# Substitutions in a minibinder against a Wolbachia RelE/ParE family toxin

The target was a type II toxin-antitoxin system RelE/ParE family toxin from Wolbachia.

Target sequence: MKISNKGKVYEIEFLKKCKKDFRALPEKVRKSFEKAIETELKVDPIKAGKPLCGKLLGYRRLEAGGYRLIYRVNIAKYKVSIIAAGPRGDIYKRAGLADLLSRL

Starting binder sequence: MKKKKKKLSKEEIIKEIEEFLRKERPEYYPYISPYLERFAEFNLGLGIEEIKKEVVEAIEDFLEEMREYGPEEIEKLFLQ

Here is the predicted structure of the unmutated complex.
């Protein structure tokens, strides 16, 4: 069932530091995330990815090839904020989590 | 919209999720409860059953992530 987003498209916002993250991704992974942003996050960002827990409860993720893209949805304003992307383990490691939280 | 499910306020979402977690995942409630206000705010506009599915998925992913880390790393990275 197509839910919520008939005729409406979410506005995508990239946080400043996220652009560096995207440049560091393998090309195949970067293209996969770019396609998912354009075809899934803009249309139904709740269904497109999965929720996070702990300190990141309320944020969501996409996965591709061992990498993770972290994003947040503001349903009321139809906005998706792309927060970070990187290897799955690195996002949660000591420096990565501190950096991610500072971006929030 | 069909009125089988009303949209909940932030406070109602928090209450429903707290009751759900205490019943289904009591050991994880203290680690999630500090963030429930933000979580509820980000999920305004969803039905309560969808929100519960989101919490369950988040918990299940957390449990899987915990297998990749030792206890000290888990506490530092995810819970503190």
């Amino acid at each position: 069932m197509k839910i919520s987003n008939k005729g409406k498209v979410y506005e995508i916002e990239f946080l400043k530091k996220c652009k560096k993250d995207f440049r560091a991704l393998p090309e195949k992974v970067r293209k996969s995330f770019e396609k998912a942003i354009e075809t899934e996050l803009k249309v139904d960002p709740i269904k497109a990815g999965k929720p996070l827990c702990g300190k990141l409860l309320g944020y969501r993720r996409l996965e591709a090839g061992g990498y993770r893209l972290i994003y947040r949805v503001n349903i009321a304003k139809y906005k998706v904020s792309i927060i970070a992307a990187g290897p799955r383990g690195d996002i949660y490691k000591r420096a990565g989590l501190a950096d991610l939280l500072s971006r929030l | 919209m069909k009125k089988k499910k009303k949209k909940l306020s932030k406070e109602e979402i928090i209450k429903e999720i707290e009751e759900f977690l205490r019943k289904e995942r009591p050991e994880y409630y203290p680690y999630i409860s500090p963030y429930l206000e933000r979580f509820a705010e980000f999920n305004l506009g969803l039905g309560i059953e969808e929100i519960k599915k989101e919490v369950v998925e988040a918990i299940e992913d957390f449990l899987e992530e915990m297998r990749e880390y030792g206890p000290e790393e888990i506490e530092k990275l995810f819970l503190q």

Every structure and outcome here came from computation, and none was measured.

## Design 1: F62→D

F62→D on the binder sent predicted binding down versus the incumbent, which was the starting sequence. In helix 4, F62 had rested against target C53, and the variant could not be placed confidently on the target. Aspartate probably removed a nonpolar contact while adding a charge that was costly to bury.

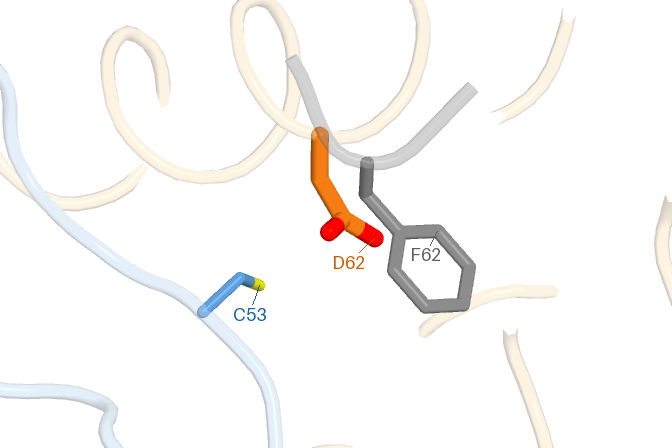
F62→D beside target C53, with the old side chain in gray, the new one in orange and the target in blue. Here and below, any dashes link polar atoms that lie close in one sampled model; a bond that most other predictions lack is treated as absent in the text.

## Design 2: A58→S

The predicted affinity of the A58→S variant came out behind the incumbent's. The alanine methyl, on helix 4, had nestled against target P51 and C53, and serine gave no reliable complex. Serine adds only a hydroxyl, which suggested a snug spot with little tolerance for polarity or extra volume.

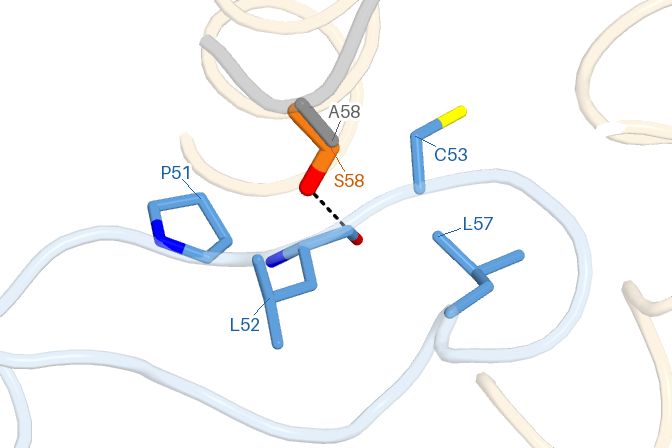
A58→S with target P51, L52, C53 and L57.

## Design 3: E65→D

With E65→D, affinity for the target was expected to decrease. From helix 4, E65 had formed salt bridges with target R68 and R88 and leaned on target Y92. The variant's binding mode was uncertain. Aspartate keeps the charge but is a methylene shorter, so reach probably mattered here.

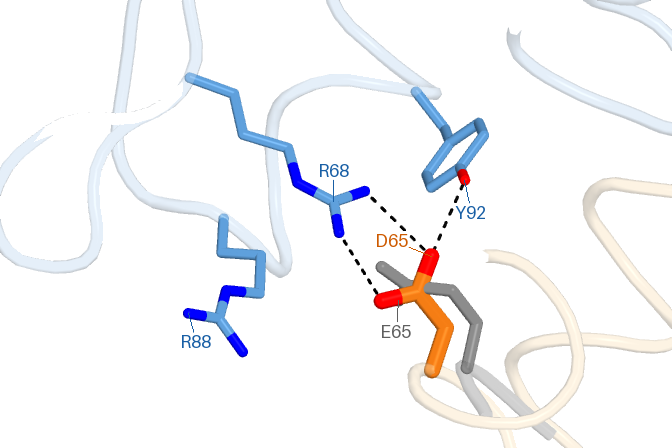
E65→D with target R68, R88 and Y92.

## Design 4: F42→E

The modelled consequence of F42→E for complex formation was a loss. The helix 3 phenylalanine had covered target G58, Y59 and R72. Glutamate might have paired with that arginine, yet no convincing complex emerged. Perhaps its carboxylate sat too close to the target backbone to stay hydrated.

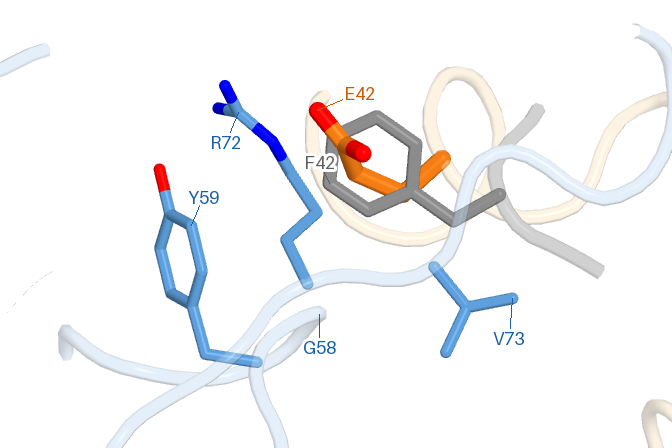
F42→E with target G58, Y59, R72 and V73.

## Design 5: R38→V

R38→V lowered predicted binding relative to the incumbent. On helix 3, R38 had hydrogen-bonded to the backbone of target K55 and L57 and lain against target Y59. The variant found no dependable position, plausibly because valine's short side chain cannot donate hydrogen bonds.

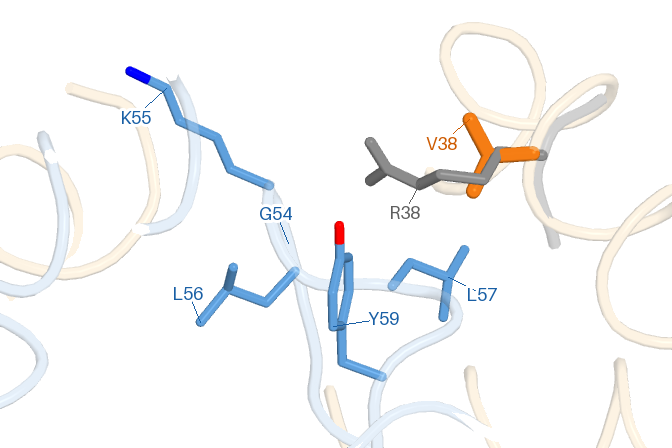
R38→V with target K55, L57 and Y59.

## Design 6: F42→E/E65→Y/E75→L

Set against the incumbent, F42→E/E65→Y/E75→L fell behind in computed affinity. It repeated the glutamate at binder position 42 and removed the charge that had paired with target R68 and R88. Binder E75, in helix 5, had made no consistent contact. The complex was poorly defined, and since F42→E had already hurt alone, the other substitutions could not be judged.

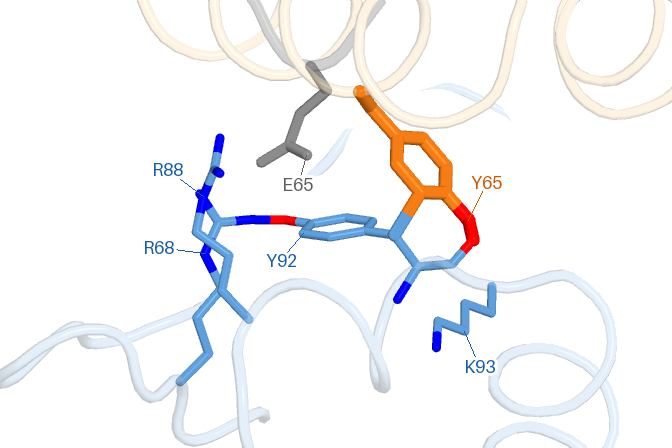
E65→Y with target R68, R88, Y92 and K93.

## Design 7: R38→L

With R38→L, affinity was predicted to drop. Leucine suits a helix better than valine and can mimic arginine's aliphatic stem, but it too gave no trustworthy arrangement. That pointed to the guanidinium group, with its hydrogen bonds to the backbone of target K55 and L57, as the likely missing piece.

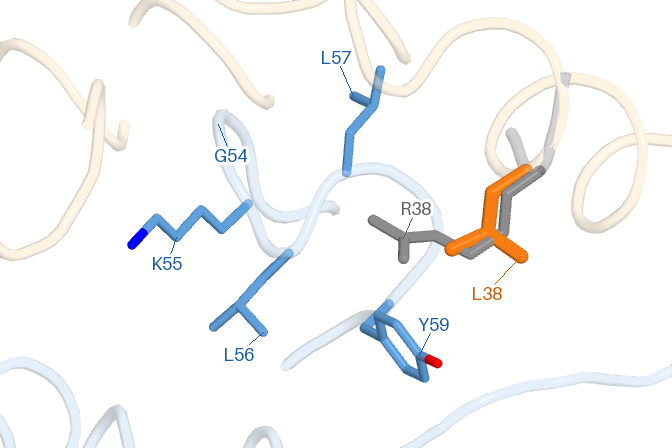
R38→L, laid onto the earlier design's pose, with target K55, L57 and Y59.

## Design 8: A58→F/E65→Y

A58→F/E65→Y meant a predicted loss for complex formation. Both substitutions put rings on helix 4, one where a methyl had met target P51 and C53, the other where a carboxylate had met target R68 and R88. The binder's placement became uncertain. Crowding, lost salt bridges or both could have been responsible.

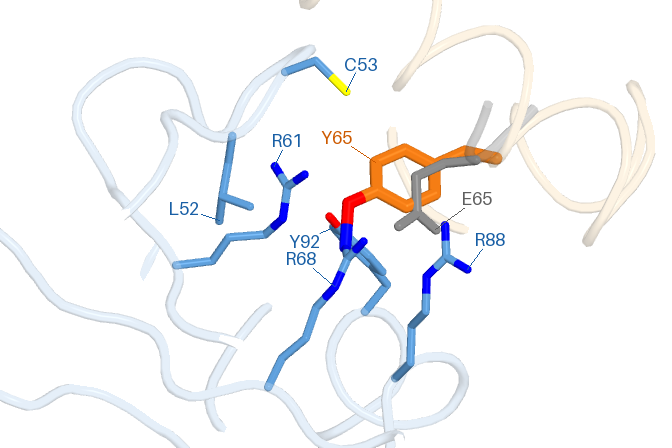
E65→Y with target R61, R68, R88 and Y92.

## Design 9: I32→G/R38→F/E54→M

I32→G/R38→F/E54→M took modelled binding below the incumbent's. Binder I32, in helix 2, had only grazed target C53 and L57, while R38 had held the target backbone and E54, in helix 4, had formed a salt bridge with target R60. No clear binding mode remained. The new side chains could not reproduce those polar contacts, and glycine may have loosened its helix, but the effects were not separable.

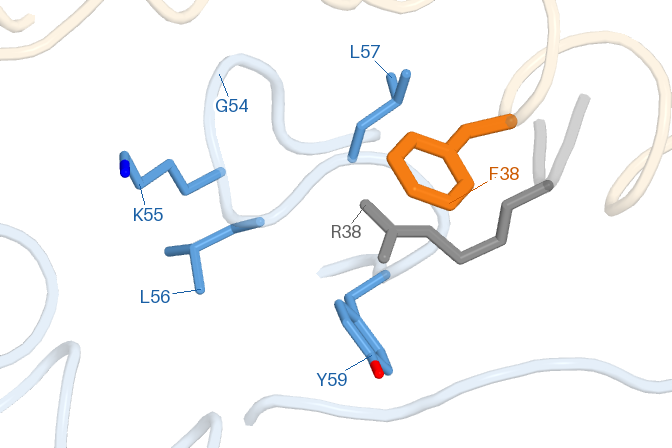
R38→F with target K55, L57 and Y59.

## Design 10: L44→N

The predicted affinity of the L44→N variant came out about even with the incumbent's. This loop residue brushed target I75 as leucine, and target I75 and A76 as asparagine, so its side chain seemed peripheral. Binder E65 gained a salt bridge with target R61 without evident benefit, and the starting sequence stayed the incumbent.

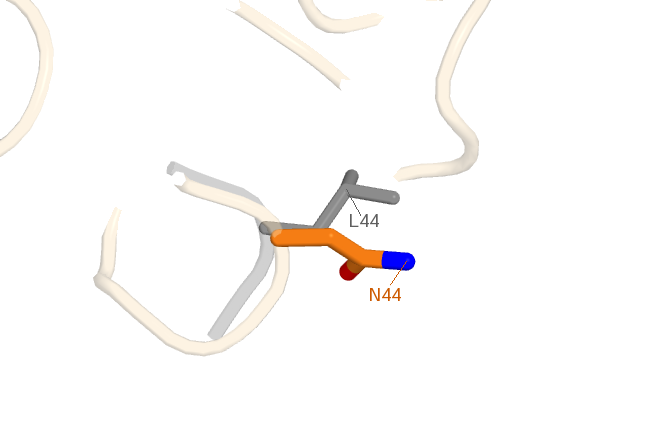
L44→N, with no target residue close enough to draw.

## Design 11: A58→Y/I59→L

With A58→Y/I59→L, affinity was expected to fall. On helix 4, A58 had fitted against target P51 and C53, whereas I59 had scarcely reached that cysteine. The variant could not be positioned reliably. Tyrosine's bulk was the likelier cause, given that even serine had been unfavorable at 58, although I59→L was never tested alone.

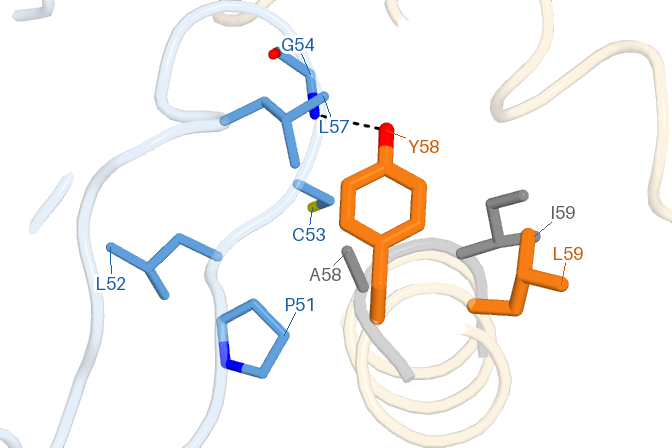
A58→Y/I59→L with target P51, L52, C53, G54 and L57.

## Design 12: N43→Y

For complex formation, N43→Y brought a predicted gain, and this design became the incumbent. The helix 3 asparagine had only skimmed target I75. Tyrosine settled against target I46 and hydrogen-bonded to target R60, so its long ring and polar tip apparently suited a patch with both nonpolar and charged groups. Elsewhere, binder E65 added a salt bridge with target R61, and binder F78 met target G54.

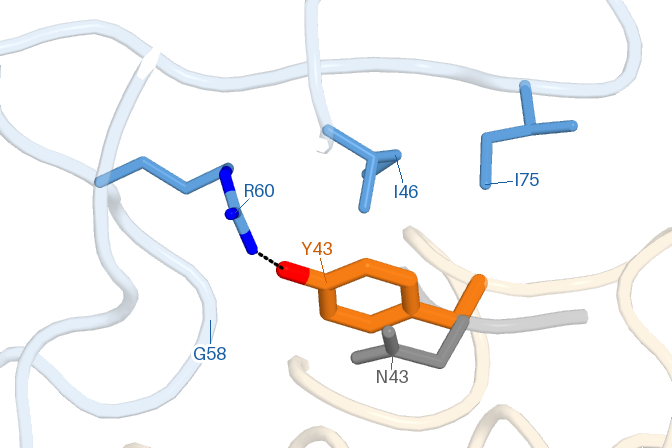
N43→Y with target I46, G58, R60 and I75.

## Design 13: F42→S/E73→V

F42→S/E73→V raised predicted binding over the incumbent, and both substitutions were carried forward with Y43. Where the phenylalanine had lain across target G58, Y59 and R72, serine hydrogen-bonded to target R72 and to the backbone of target G58 and V73. Its main-chain bond to target I75 persisted. Binder R38 also engaged target R72, and binder E41 formed a salt bridge with it.

A small, neutral hydroxyl may have let helix 3 fit more closely, in a way the longer, charged glutamate could not. In helix 5, the new valine rested on target Y92, where E73 had lacked a steady partner. This design alone could not divide the credit.

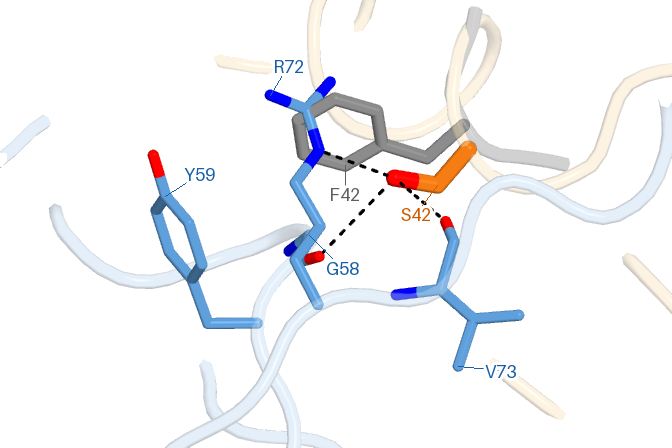
F42→S with target G58, Y59, R72 and V73.

## Design 14: K2→S

Set against the incumbent, K2→S came out roughly level in computed affinity and was not kept. Neither residue in this N-terminal loop held on to the target. Binder F39 picked up target G58 and binder I32 let go of target L57, with no apparent net effect.

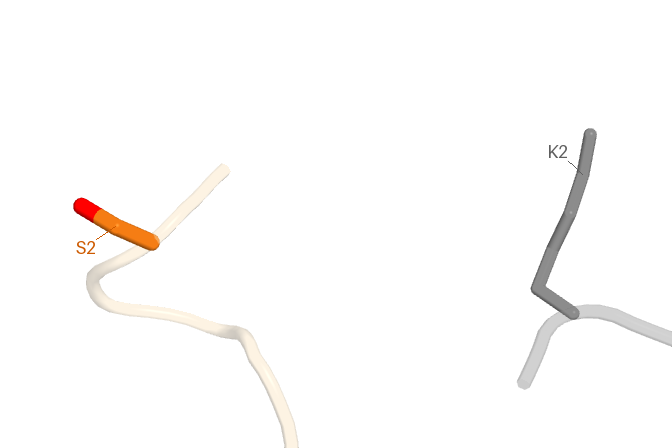
K2→S, with the old binder laid onto the new pose and no target residue near enough to draw.

## Design 15: V73→G

With V73→G on the binder, affinity was expected to stay about the same, and the incumbent kept its valine. Glycine gave up the contact with target Y92, while binder F39 and I32 shifted as in design 14. The valine contact therefore looked dispensable. That made F42→S the likelier source of the gain in design 13, although removing binder E73 might also have helped.

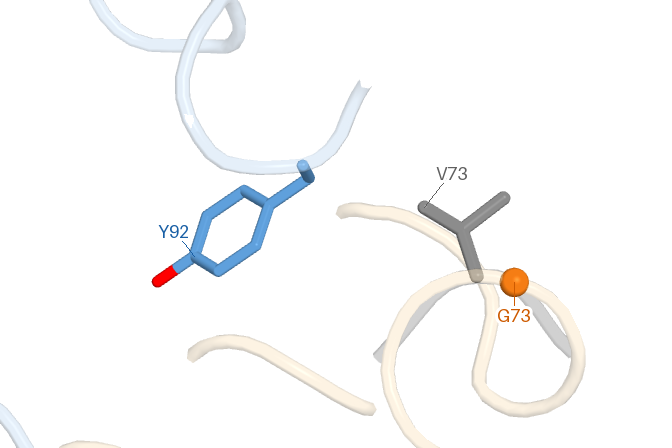
V73→G with target Y92.

## Design 16: L46→W

The predicted consequence of L46→W for complex formation was a large loss. This loop leucine had sat against target I75, and tryptophan left no credible bound arrangement. Both are hydrophobic, so size and shape were the probable trouble: a rigid indole may not have fitted the space that leucine filled.

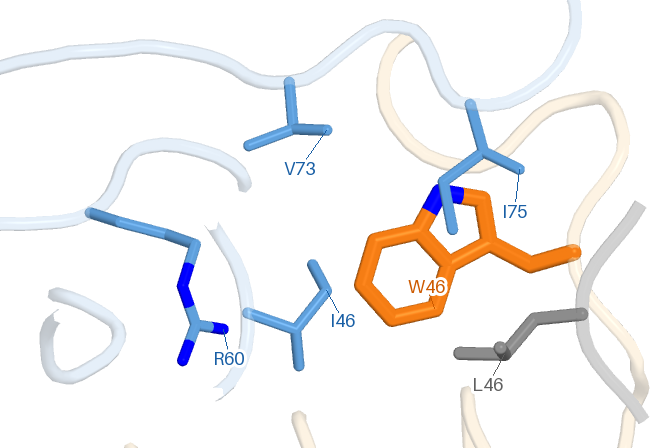
L46→W with target I46, R60, V73 and I75.

## Design 17: E54→Q/D61→N/L79→V

E54→Q/D61→N/L79→V moved predicted binding up, making this design the incumbent. On helix 4, Q54 replaced the salt bridge to target R60 with a hydrogen bond. Binder N61 gave up the salt bridge to target R61, instead lying against target K50 and hydrogen-bonding to the backbone of target P51. In the C-terminal loop, V79 made a backbone hydrogen bond to target K55, where L79 had had no stable contact. Binder F39 gained target G58, and binder Y43 lost its contact with target I75.

Amides can donate hydrogen bonds and cost less to bury than carboxylates, which may have outweighed the lost charge pairs. None of the substitutions was tested separately.

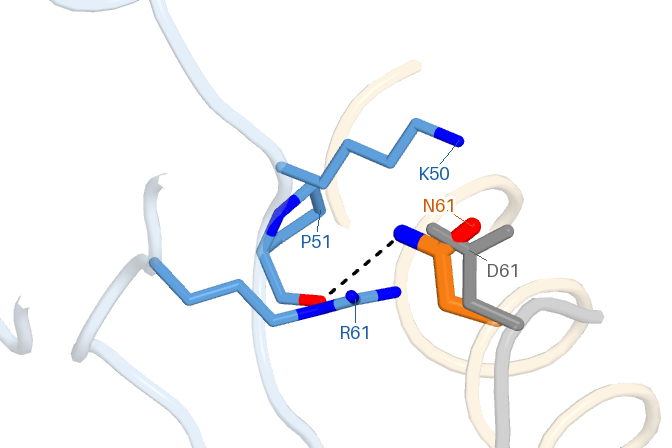
D61→N with target K50, P51 and R61.

## Design 18: K76→R/Q80→N

The modelled affinity of K76→R/Q80→N was about equal to the incumbent's, so neither substitution was kept. In helix 5, K76 had only glanced off target K55, R94 and L97. R76 made a backbone hydrogen bond to target K55, and binder L77 gained target L97. Binder position 80 stayed at the fringe of target K55 with either amide. The added contacts did not explain the flat result.

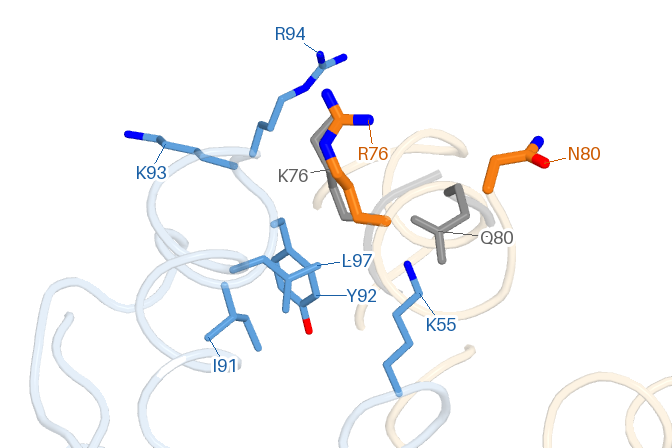
K76→R/Q80→N with target K55, Y92, R94 and L97.

## Design 19: Y69→F/K76→R

With Y69→F/K76→R, affinity was predicted to hold roughly steady, and the incumbent stood. On helix 4, F69 lost tyrosine's hydrogen bond to target R88 but lay against target R88, G89 and Y92. Binder R76 now stretched along target Y92, R94 and L97, bringing its positive charge near that of R94. Added packing may have offset the lost bond and the repulsion, or each effect may have been small.

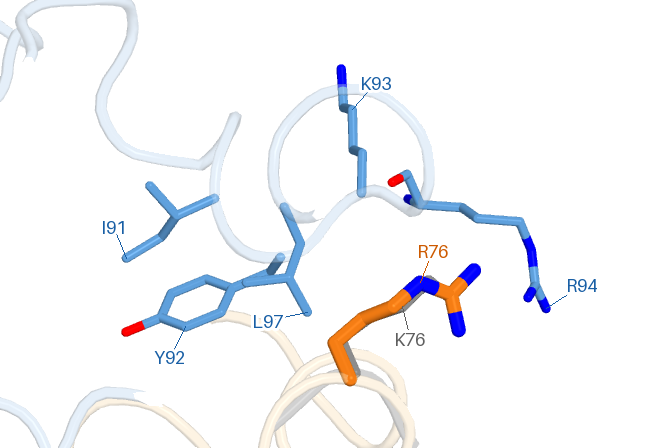
K76→R with target Y92, R94 and L97.

## The resulting binder and what this target favored

The best overall was design 17, which carried F42→S/N43→Y/E54→Q/D61→N/E73→V/L79→V. Its predicted binding was far better than the starting binder's, and its interface was modelled with confidence.

Final binder sequence: MKKKKKKLSKEEIIKEIEEFLRKERPEYYPYISPYLERFAESYLGLGIEEIKKQVVEAIENFLEEMREYGPEVIEKLFVQ

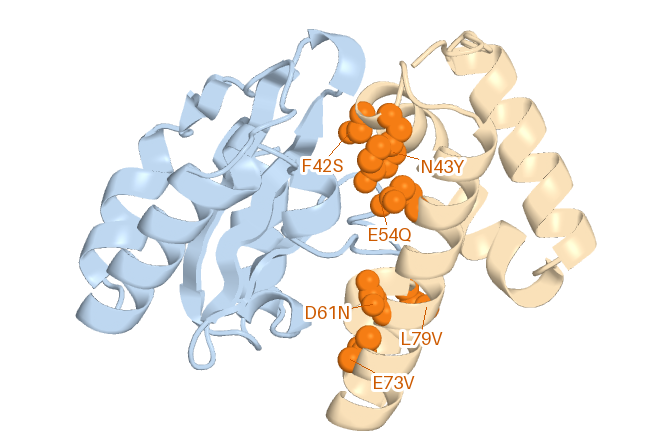
The whole final complex, with the target in pale blue, the binder in pale orange and the side chains that differ from the start as orange spheres.

The predictions favored an interface carried mainly by binder helices 3 and 4. On helix 3, that meant arginine at 38 to bond with the backbone of target K55 and L57, and tyrosine at 43 to span target I46 and R60. At 42, the evidence pointed to a small, neutral serine able to bond with the target backbone. The following loop favored leucine at 46, against target I75.

On helix 4, the predictions favored a small alanine at 58 and a nonpolar phenylalanine at 62 around target C53, plus a glutamate at 65 long enough to reach the target's arginines. Neutral amides at 54 and 61 did well in combination with valine at 79, so a basic target surface did not call for an acid at every position. Binder positions 2, 44, 73, 76 and 80 tolerated what was tried, and the hydroxyl at 69 seemed optional alongside R76.

The substitutions to avoid, by these predictions, were hydrophobic residues at binder position 38, acids at 42 or 62, anything tried that was larger than alanine at 58, a shorter acid at 65 and, above all, tryptophan at 46.